The target is a TfoX/Sxy family protein from Acuticoccus.

Target sequence: MDEADLQDLFAPFGPVTVNRMFGGKGVWADGVMIALVAYGELYMKTDAANAPMFEGEAPFSFRRGEKTITTNLVKLPAACFDDADMLVRYAASSLEAARRSAAKKPPRRARRGVRKER

Starting minibinder sequence: EEELSLEELKKILEPLMPPEQREEFREILKDRGEEETAPVLRELIRRVRRAERSPDPEEYDQFIDIVLFFLEELLEELREERQQAKQQ

Predicted structure:
Amino acid sequence: MDEADLQDLFAPFGPVTVNRMFGGKGVWADGVMIALVAYGELYMKTDAANAPMFEGEAPFSFRRGEKTITTNLVKLPAACFDDADMLVRYAASSLEAARRSAAKKPPRRARRGVRKER
Amino acid sequence: EEELSLEELKKILEPLMPPEQREEFREILKDRGEEETAPVLRELIRRVRRAERSPDPEEYDQFIDIVLFFLEELLEELREERQQAKQQ
Repeated sequence: MDEADLQDLFAPFGPVTVNRMFGGKGVWADGVMIALVAYGELYMKTDAANAPMFEGEAPFSFRRGEKTITTNLVKLPAACFDDADMLVRYAASSLEAARRSAAKKPPRRARRGVRKER
Repeated sequence: EEELSLEELKKILEPLMPPEQREEFREILKDRGEEETAPVLRELIRRVRRAERSPDPEEYDQFIDIVLFFLEELLEELREERQQAKQQ
């Protein structure tokens, strides 16, 4: 899927931007990443709240060394490509999952701005 | 947003990869040249830097793993191209 295909697909949902990531593409809405394109497949951001909508769909997984990494990016159901109302529901669910992630409290190391000095 | 030089981009990305791949990464970037690689690396580093400031450490770790996976795939493709060129 190229950038024009992604813009056309997501048009009913709203504006998106696409960035290249070497062998993949990231899809961004409202300043957060909502999807990843890898090897011609489109994977949507999920969390515990929207994961039931994606039941039965494969997550984006890959090996690094001897470990298998499984992401929270899950294949968009095929029906979404032919049903704009369904696409909108799924994309909105991924935007909300990304927003929940962005609203989490920073880890202590990320908030460390004060030098420890005694 | 400031534009980073190719050298600054390398400095940010190299610590994220396994030590055994760092020299190969440098060589491949030299072979590809700045005009081909720098725009992709700049966008990638912008996203890594945003992820480093993310309040969600699991999202940061996942994003870094994805970045490194695609980088390793690129390195493998370039190795195969070099071997095919030698056989031609």

All structures and binding changes here are computed predictions, not laboratory measurements.

## Candidate 1: p.Leu74Glu

Leu74, on the binder's fourth helix, rests against Phe22 in a target loop. In comparison to the starting design, the binder carrying p.Leu74Glu shows a predicted gain in affinity.

Glu74 still touches Phe22, but the binder settles differently. Its Glu24 reaches target Arg64, and its Arg47 leaves target Trp28 to hydrogen bond with the backbone of Arg20. Glutamate may suit a partly exposed site, laying its methylenes on the ring with its charge in water. This becomes the baseline.

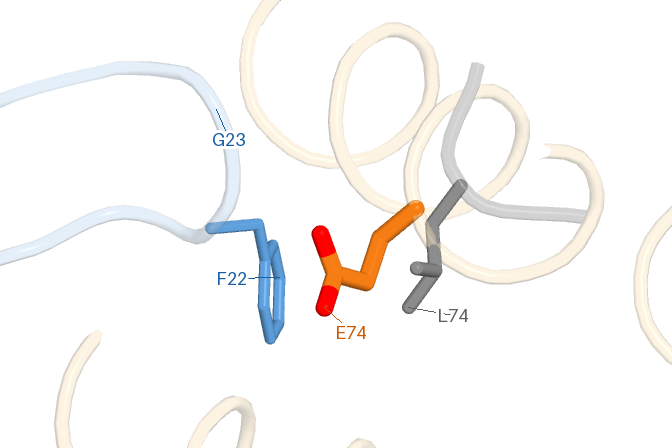
The p.Leu74Glu swap, with the old side chain in gray, the new one in orange, and target Phe22 and Gly23 in blue. In every panel, a dashed line is a polar contact in that particular model; the description keeps to bonds found in a majority of the models.

## Candidate 2: p.Pro55Met

Pro55 sits in the loop between the binder's third and fourth helices, touching target Ala102. The p.Pro55Met variant's modelled grip on the target is far tighter than before.

Met55 reaches target Met33, as binder Phe63 now does too, and the backbone of binder Asp56 gains hydrogen bonding to target Ser101. Probably the flexible side chain fills a hydrophobic patch while the loss of proline lets the loop adjust. The swap is carried forward.

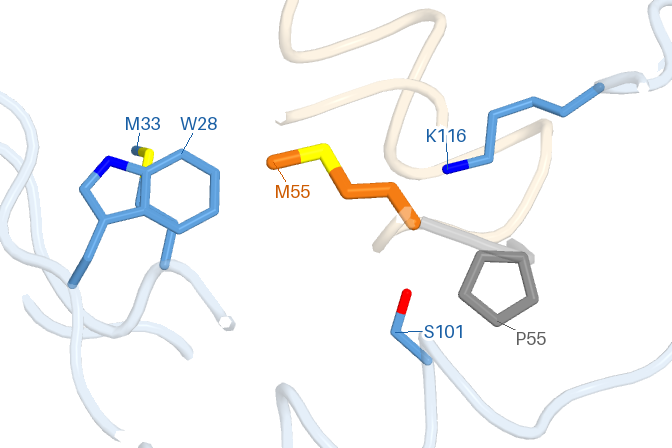
The p.Pro55Met swap near target Trp28, Met33 and Ser101, with the old binder laid onto the new pose.

## Candidate 3: p.Phe70Arg and p.Glu74Asp

On the binder's fourth helix, Phe70 covers target Phe22, Gly23, Gly24 and Phe60, while Glu74 touches Phe22. Predicted status of p.Phe70Arg with p.Glu74Asp: affinity greatly diminished versus the baseline.

Arg70 hydrogen bonds to target Tyr39 and Asp74 to the backbone of Gly23, but position 70 loses Gly24 and Phe60. The new bonds may be poor compensation for putting a charge where a flat ring lay, though either swap could contribute.

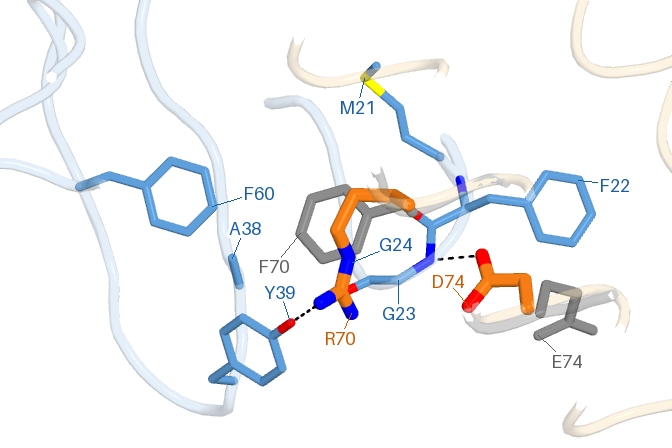
The p.Phe70Arg and p.Glu74Asp swaps among target Phe22, Gly23, Gly24, Tyr39 and Phe60.

## Candidate 4: p.Phe63Met

Binder Phe63, also on the fourth helix, lies against target Met21 and Met33. Compared with the baseline, the binder carrying p.Phe63Met shows a computed loss of affinity.

Met63 keeps Met33 but lets go of Met21. A broad aromatic ring seems to bridge these methionines better than a slender chain, and Phe63 stays.

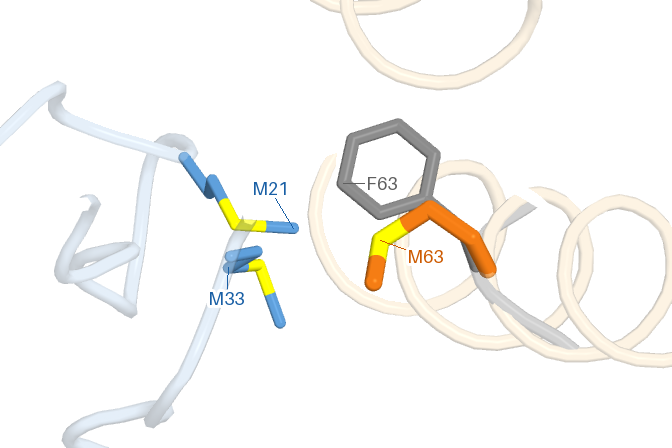
The p.Phe63Met swap beside target Met21 and Met33.

## Candidate 5: p.Glu74Leu

This swap restores the original leucine at binder position 74, where glutamate touches target Phe22. The p.Glu74Leu variant's grip is predicted to be looser than before.

Leucine also touches Phe22, but the distant salt bridge from binder Glu24 to target Arg64 disappears, and binder Glu72 pairs with that arginine instead. As in the first candidate, the preference for glutamate may reflect how the whole binder sits.

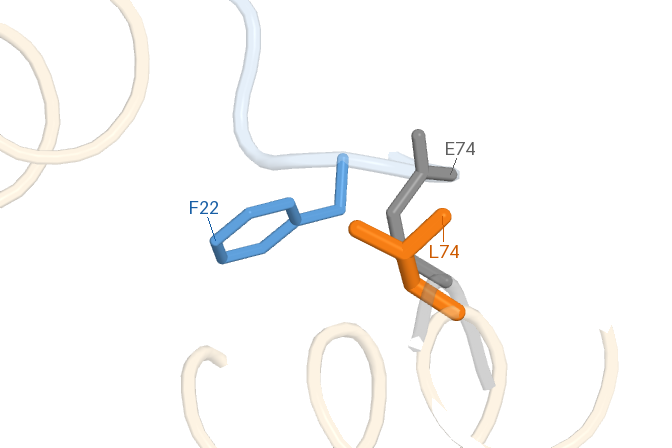
The p.Glu74Leu swap next to target Phe22.

## Candidate 6: p.Ser54Leu

Ser54, at the end of the binder's third helix, only grazes target Trp28, Gly31, Val32 and Ala102. With p.Ser54Leu, expected affinity is diminished versus the baseline.

Leucine finds no firm contact despite its size, and binder Glu24 loses target Arg64. There seems to be no pocket here to reward the extra bulk.

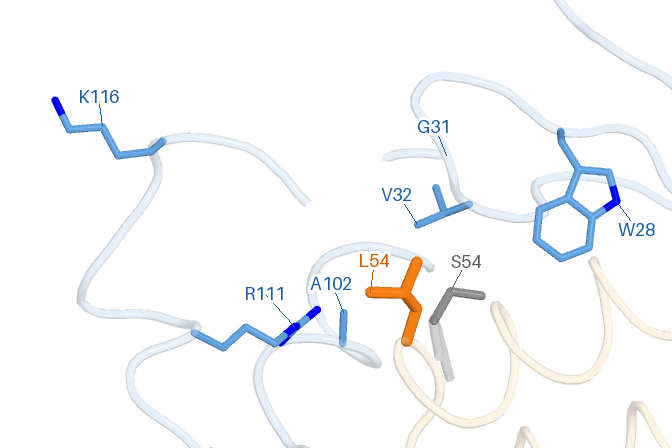
The p.Ser54Leu swap near target Trp28, Gly31, Val32 and Ala102.

## Candidate 7: p.Asp65Ile and p.Phe70Tyr

Asp65, on the binder's fourth helix, forms a salt bridge with target Arg64 and touches Ile69. Binder Phe70 covers target Phe22 through Gly24 and Phe60. Against the baseline, the binder carrying p.Asp65Ile and p.Phe70Tyr shows a large predicted loss of affinity.

The variant cannot be placed reliably, so its contacts are unknown. Removing the charge beside Arg64 or pushing a hydroxyl into a snug site could each be responsible.

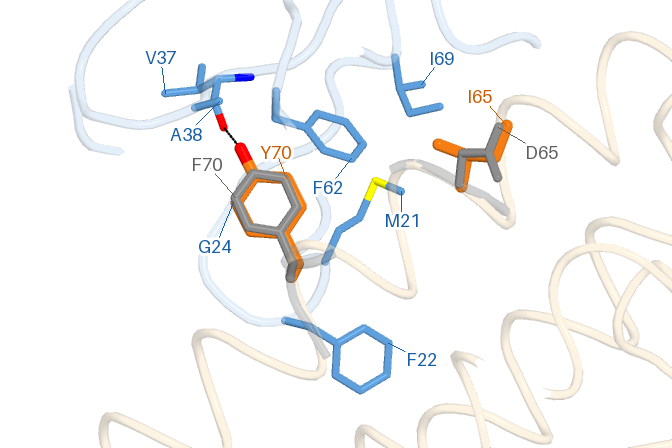
The p.Asp65Ile and p.Phe70Tyr swaps with target Phe22, Gly24, Ala38, Phe62 and Ile69.

## Candidate 8: p.Met55Ile

Met55 extends from the binder's loop to target Met33. The p.Met55Ile variant's computed grip is much looser than before.

Isoleucine misses Met33 and merely brushes target Trp28 and Lys105. Next door, binder Asp56 loses its backbone bonding to target Ser101 and its salt bridge to Lys104. Since proline also fares poorly, the site appears to need methionine's unbranched reach as well as its hydrophobicity.

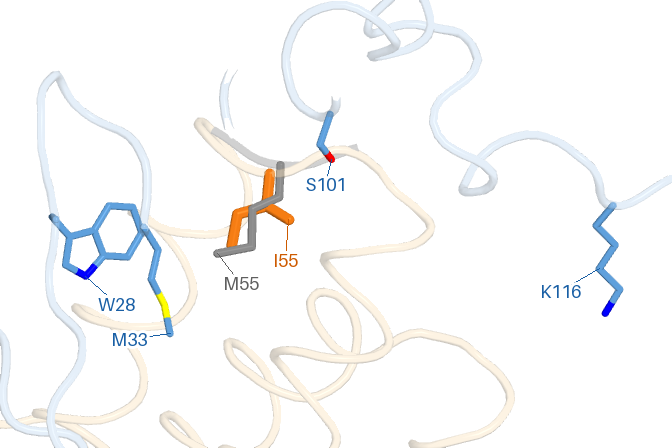
The p.Met55Ile swap near target Trp28, Met33 and Ser101.

## Candidate 9: p.Asp56His and p.Leu68Trp

Asp56 in the binder's loop hydrogen bonds to target Ser101 and pairs with Lys104, while Leu68 on its fourth helix leans on target Arg64. Modelled status of p.Asp56His with p.Leu68Trp: affinity sharply diminished versus the baseline.

Trp68 still meets Arg64, but His56 only rests against Lys104, without the salt bridge or any bond to Ser101. The loosened loop is a plausible cause, although the bulky tryptophan may share the blame.

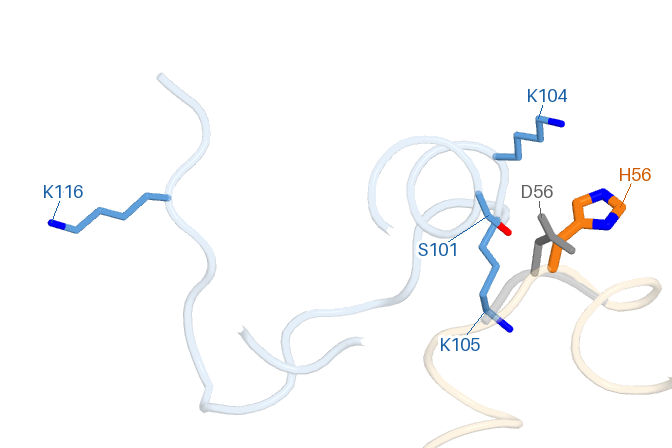
The p.Asp56His swap beside target Ser101, Lys104 and Lys105.

## Candidate 10: p.Ser54His

Binder Ser54, with its faint contacts to target Trp28, Gly31, Val32 and Ala102, now becomes histidine. In comparison to the baseline, the binder carrying p.Ser54His shows a predicted loss of affinity.

His54 meets Val32 and makes a backbone hydrogen bond with Ala102. However, binder Asp56 loses part of its bonding to target Ser101, and binder Phe63 leaves target Met33. A large residue here may gain contacts at its neighbours' expense.

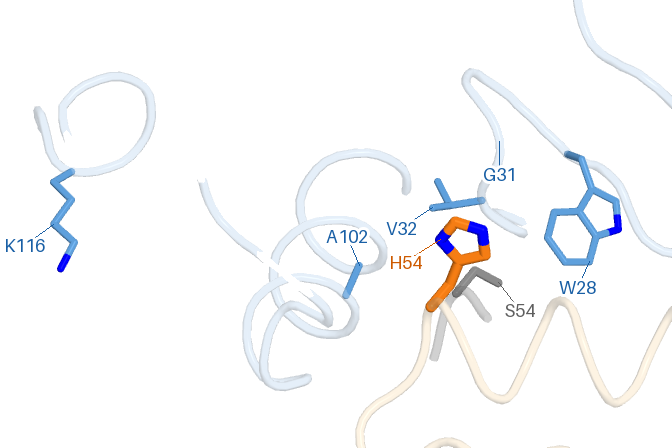
The p.Ser54His swap among target Trp28, Gly31, Val32 and Ala102.

## Candidate 11: p.Arg47Ala

Arg47, on the binder's third helix, lies along target Asn19 and Met21 and hydrogen bonds to the backbone of Arg20. The p.Arg47Ala variant's modelled grip is about as tight as before.

Alanine keeps only Asn19, but binder Glu43 now bonds to the Arg20 backbone and binder Leu44 reaches Met21. That compensation may explain the tolerance. The baseline keeps Arg47.

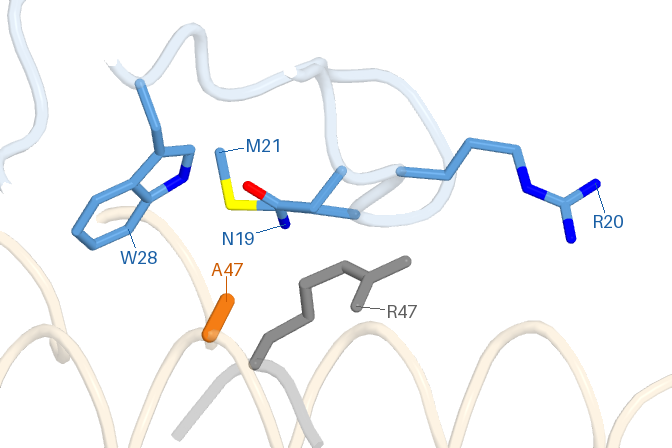
The p.Arg47Ala swap alongside target Asn19, Arg20, Met21 and Trp28.

## Candidate 12: p.Ser54Ala and p.Phe69Leu

Binder Ser54 skims the surface around target Trp28, and Phe69 on the binder's fourth helix contacts target Tyr39 and Phe62. With p.Ser54Ala and p.Phe69Leu, predicted affinity is improved over the baseline.

Ala54 settles against Trp28, Leu69 keeps Phe62 but not Tyr39, and binder Ile66 gains target Leu36. A small nonpolar residue may fit position 54 where leucine and histidine do not, but neither swap is tested alone. Both enter the baseline.

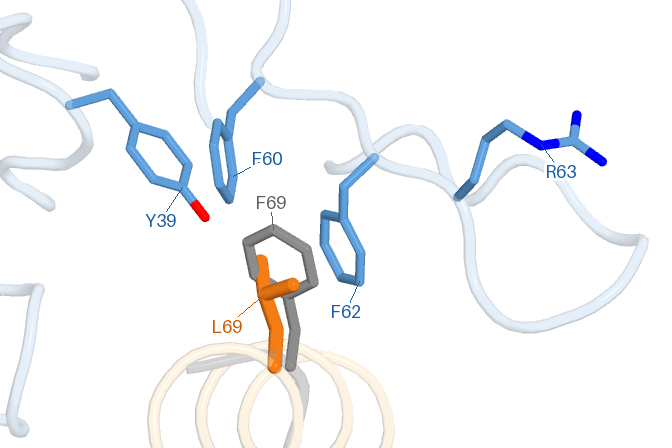
The p.Phe69Leu swap near target Tyr39, Phe60 and Phe62.

## Candidate 13: p.Glu24Val

Glu24, on the binder's second helix, lies against target Arg64 and forms a salt bridge with it. Relative to the baseline, the binder carrying p.Glu24Val shows essentially no change in computed affinity.

Valine keeps the contact without the charge pairing, which suggests that this bridge is worth little, as is common for exposed ones. The swap is not carried forward.

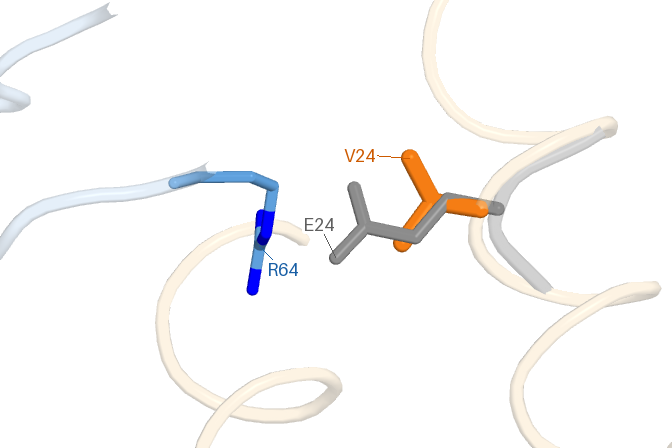
The p.Glu24Val swap next to target Arg64.

## Candidate 14: p.Arg50Thr and p.Asp56Gly

Arg50, on the binder's third helix, touches target Trp28, and binder Asp56 engages target Ser101 and Lys104. With p.Arg50Thr and p.Asp56Gly, the variant's predicted grip is tighter than before.

Thr50 stays on Trp28. Gly56 gives up the Lys104 salt bridge but restores a backbone-to-backbone hydrogen bond with Ser101 that was lost in candidate 12. Binder Glu59 also moves its hydrogen bond from target Asn72 to Ser101. Glycine's flexibility may let the loop sit closer, though the gain belongs to the pair, and both swaps are kept.

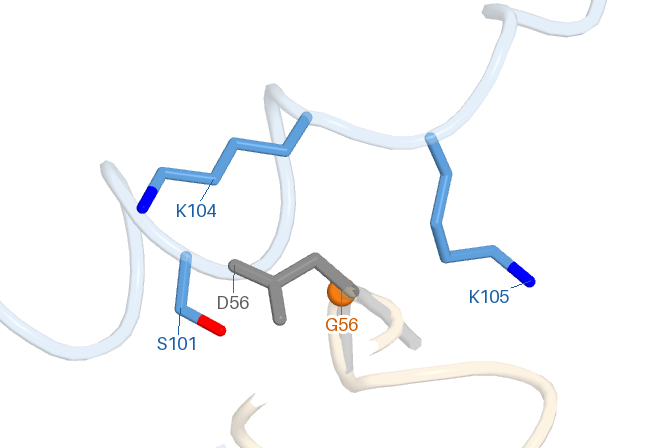
The p.Asp56Gly swap beside target Ser101, Lys104 and Lys105.

## Candidate 15: p.Leu44Ala and p.Glu59Ile

Leu44, on the binder's third helix, presses on target Phe22. Glu59, on its fourth, forms a salt bridge with target Lys45 and a hydrogen bond with Ser101. Computed status of p.Leu44Ala with p.Glu59Ile: affinity greatly diminished versus the baseline.

No trustworthy arrangement of the complex emerges. Alanine would offer Phe22 less cover, and isoleucine cannot make glutamate's polar bonds, so either change or both could be costly.

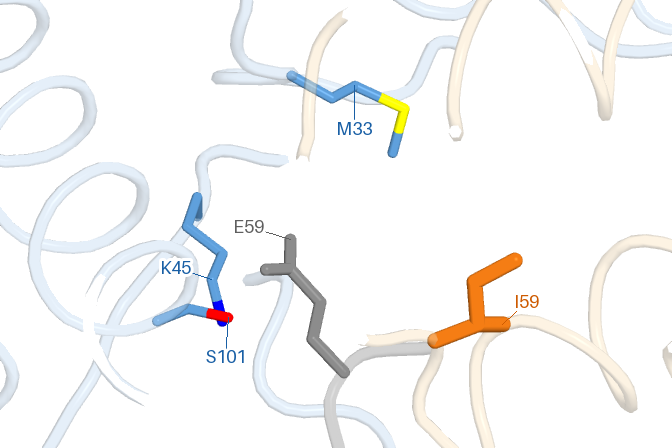
The p.Glu59Ile swap near target Met33, Lys45 and Ser101, with the variant laid onto the earlier design's pose.

## Candidate 16: p.Thr50Arg and p.Val67Leu

Binder Thr50 rests on target Trp28, while Val67 on the binder's fourth helix scarcely reaches target Met21 and Phe22. Compared with the baseline, the binder carrying p.Thr50Arg and p.Val67Leu shows about the same expected affinity.

Arg50 keeps Trp28 and hydrogen bonds to target Asn19, and Leu67 makes fuller contact with Met21 and Phe22, while binder Arg47 loses Met21. This hints that threonine is not essential to the earlier gain, unless the present swaps offset each other. Neither is kept.

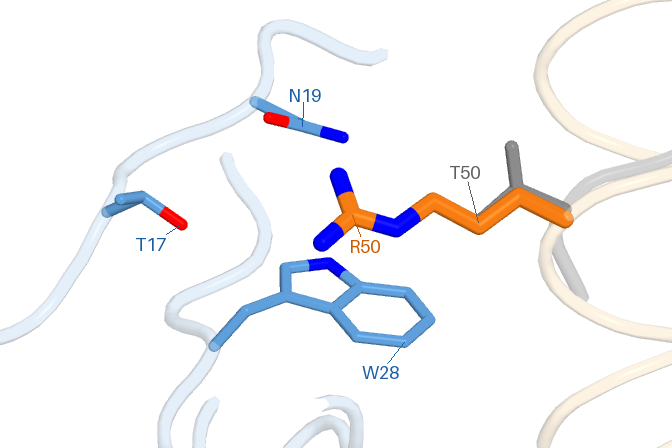
The p.Thr50Arg swap with target Thr17, Asn19 and Trp28.

## Candidate 17: p.Thr50Ile

Here binder Thr50, against target Trp28, changes alone. The p.Thr50Ile variant's modelled grip is far looser than before.

Isoleucine still touches Trp28, but the binder shifts, separating its Glu24 from target Arg64 and breaking the bond from its Arg47 to target Arg20. Similar losses are tolerated in other candidates, so the contacts do not explain a drop this large. Threonine and arginine both carry polar groups, which this position may prefer.

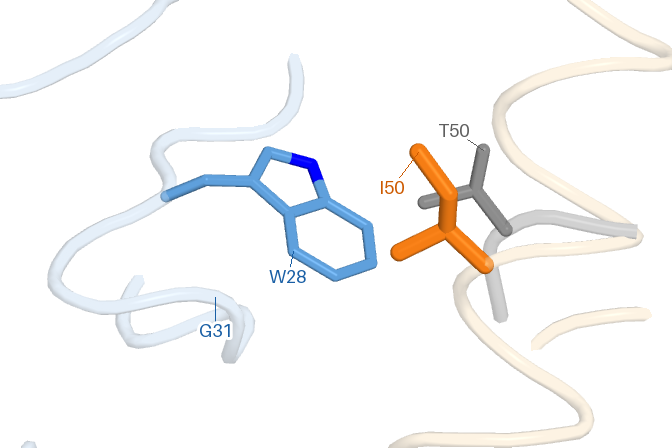
The p.Thr50Ile swap near target Trp28 and Gly31.

## Candidate 18: p.Asp65Val and p.Glu74Met

Binder Asp65 hydrogen bonds through its backbone to target Arg64 and touches Ile69, and binder Glu74 lies on target Phe22. With p.Asp65Val and p.Glu74Met, predicted affinity falls far below the baseline.

The binder's placement is too uncertain to read contacts from. Both swaps replace an acid with a hydrophobic residue, echoing candidates 5 and 7, and valine is also a poor helix former. Their shares of the loss cannot be separated.

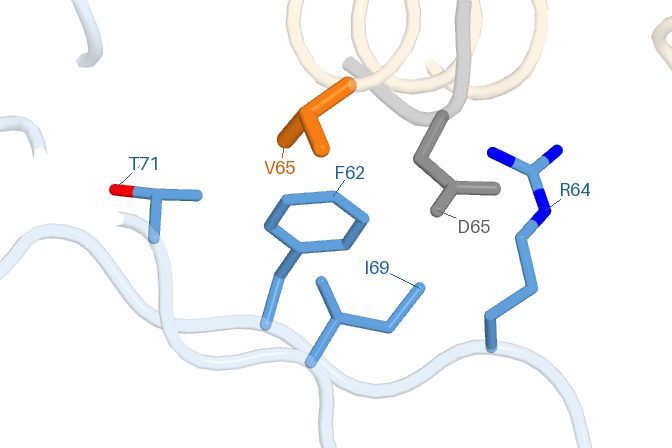
The p.Asp65Val swap near target Phe62, Arg64, Ile69 and Thr71, with the variant laid onto the earlier design's pose.

## The resulting design

The best design overall is candidate 14, which carries p.Arg50Thr, p.Ser54Ala, p.Pro55Met, p.Asp56Gly, p.Phe69Leu and p.Leu74Glu. It is predicted to bind far better than the starting design, with a confidently modelled interface.

Final sequence: EEELSLEELKKILEPLMPPEQREEFREILKDRGEEETAPVLRELIRRVRTAERAMGPEEYDQFIDIVLLFLEEELEELREERQQAKQQ

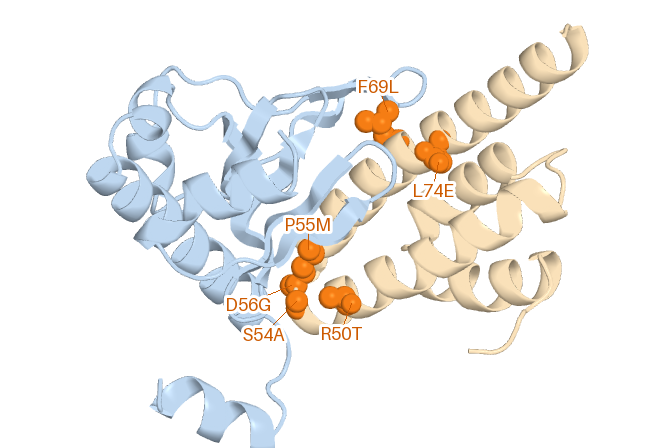
The whole final complex, with the target in pale blue, the binder in pale orange, and side chains that differ from the start as orange spheres.

## What this target wants

The predictions favor a hydrophobic face on the binder's fourth helix. An aromatic ring at position 63 spans target Met21 and Met33, and binder Phe70 covers the target loop from Phe22 to Gly24. Binder Ile66, never varied, sits among target Leu36, Phe60 and Phe62, while binder Val40, Leu44 and Leu71 surround target Phe22.

Around the binder's connecting loop, they favor a long, unbranched methionine at 55 to reach target Met33, a small residue at 54, and a backbone at 56 that can hydrogen bond to target Ser101, as glycine's does. They also favor polar residues at several binder positions: glutamate over leucine at 74, threonine or arginine at 50, and acids at 59 and 65 facing target Lys45 and Arg64. The evidence for positions 44, 56, 59, 65 and 70 comes only from paired swaps and is less certain. Binder Glu24 and Arg47 each tolerate the replacement tried.

The changes to avoid, as modelled, are bulk at 54, proline or isoleucine at 55, isoleucine at 50 and loss of the ring at 63. More tentatively, the predictions favor keeping polar groups out of position 70 and branched hydrophobic residues out of 59 and 65.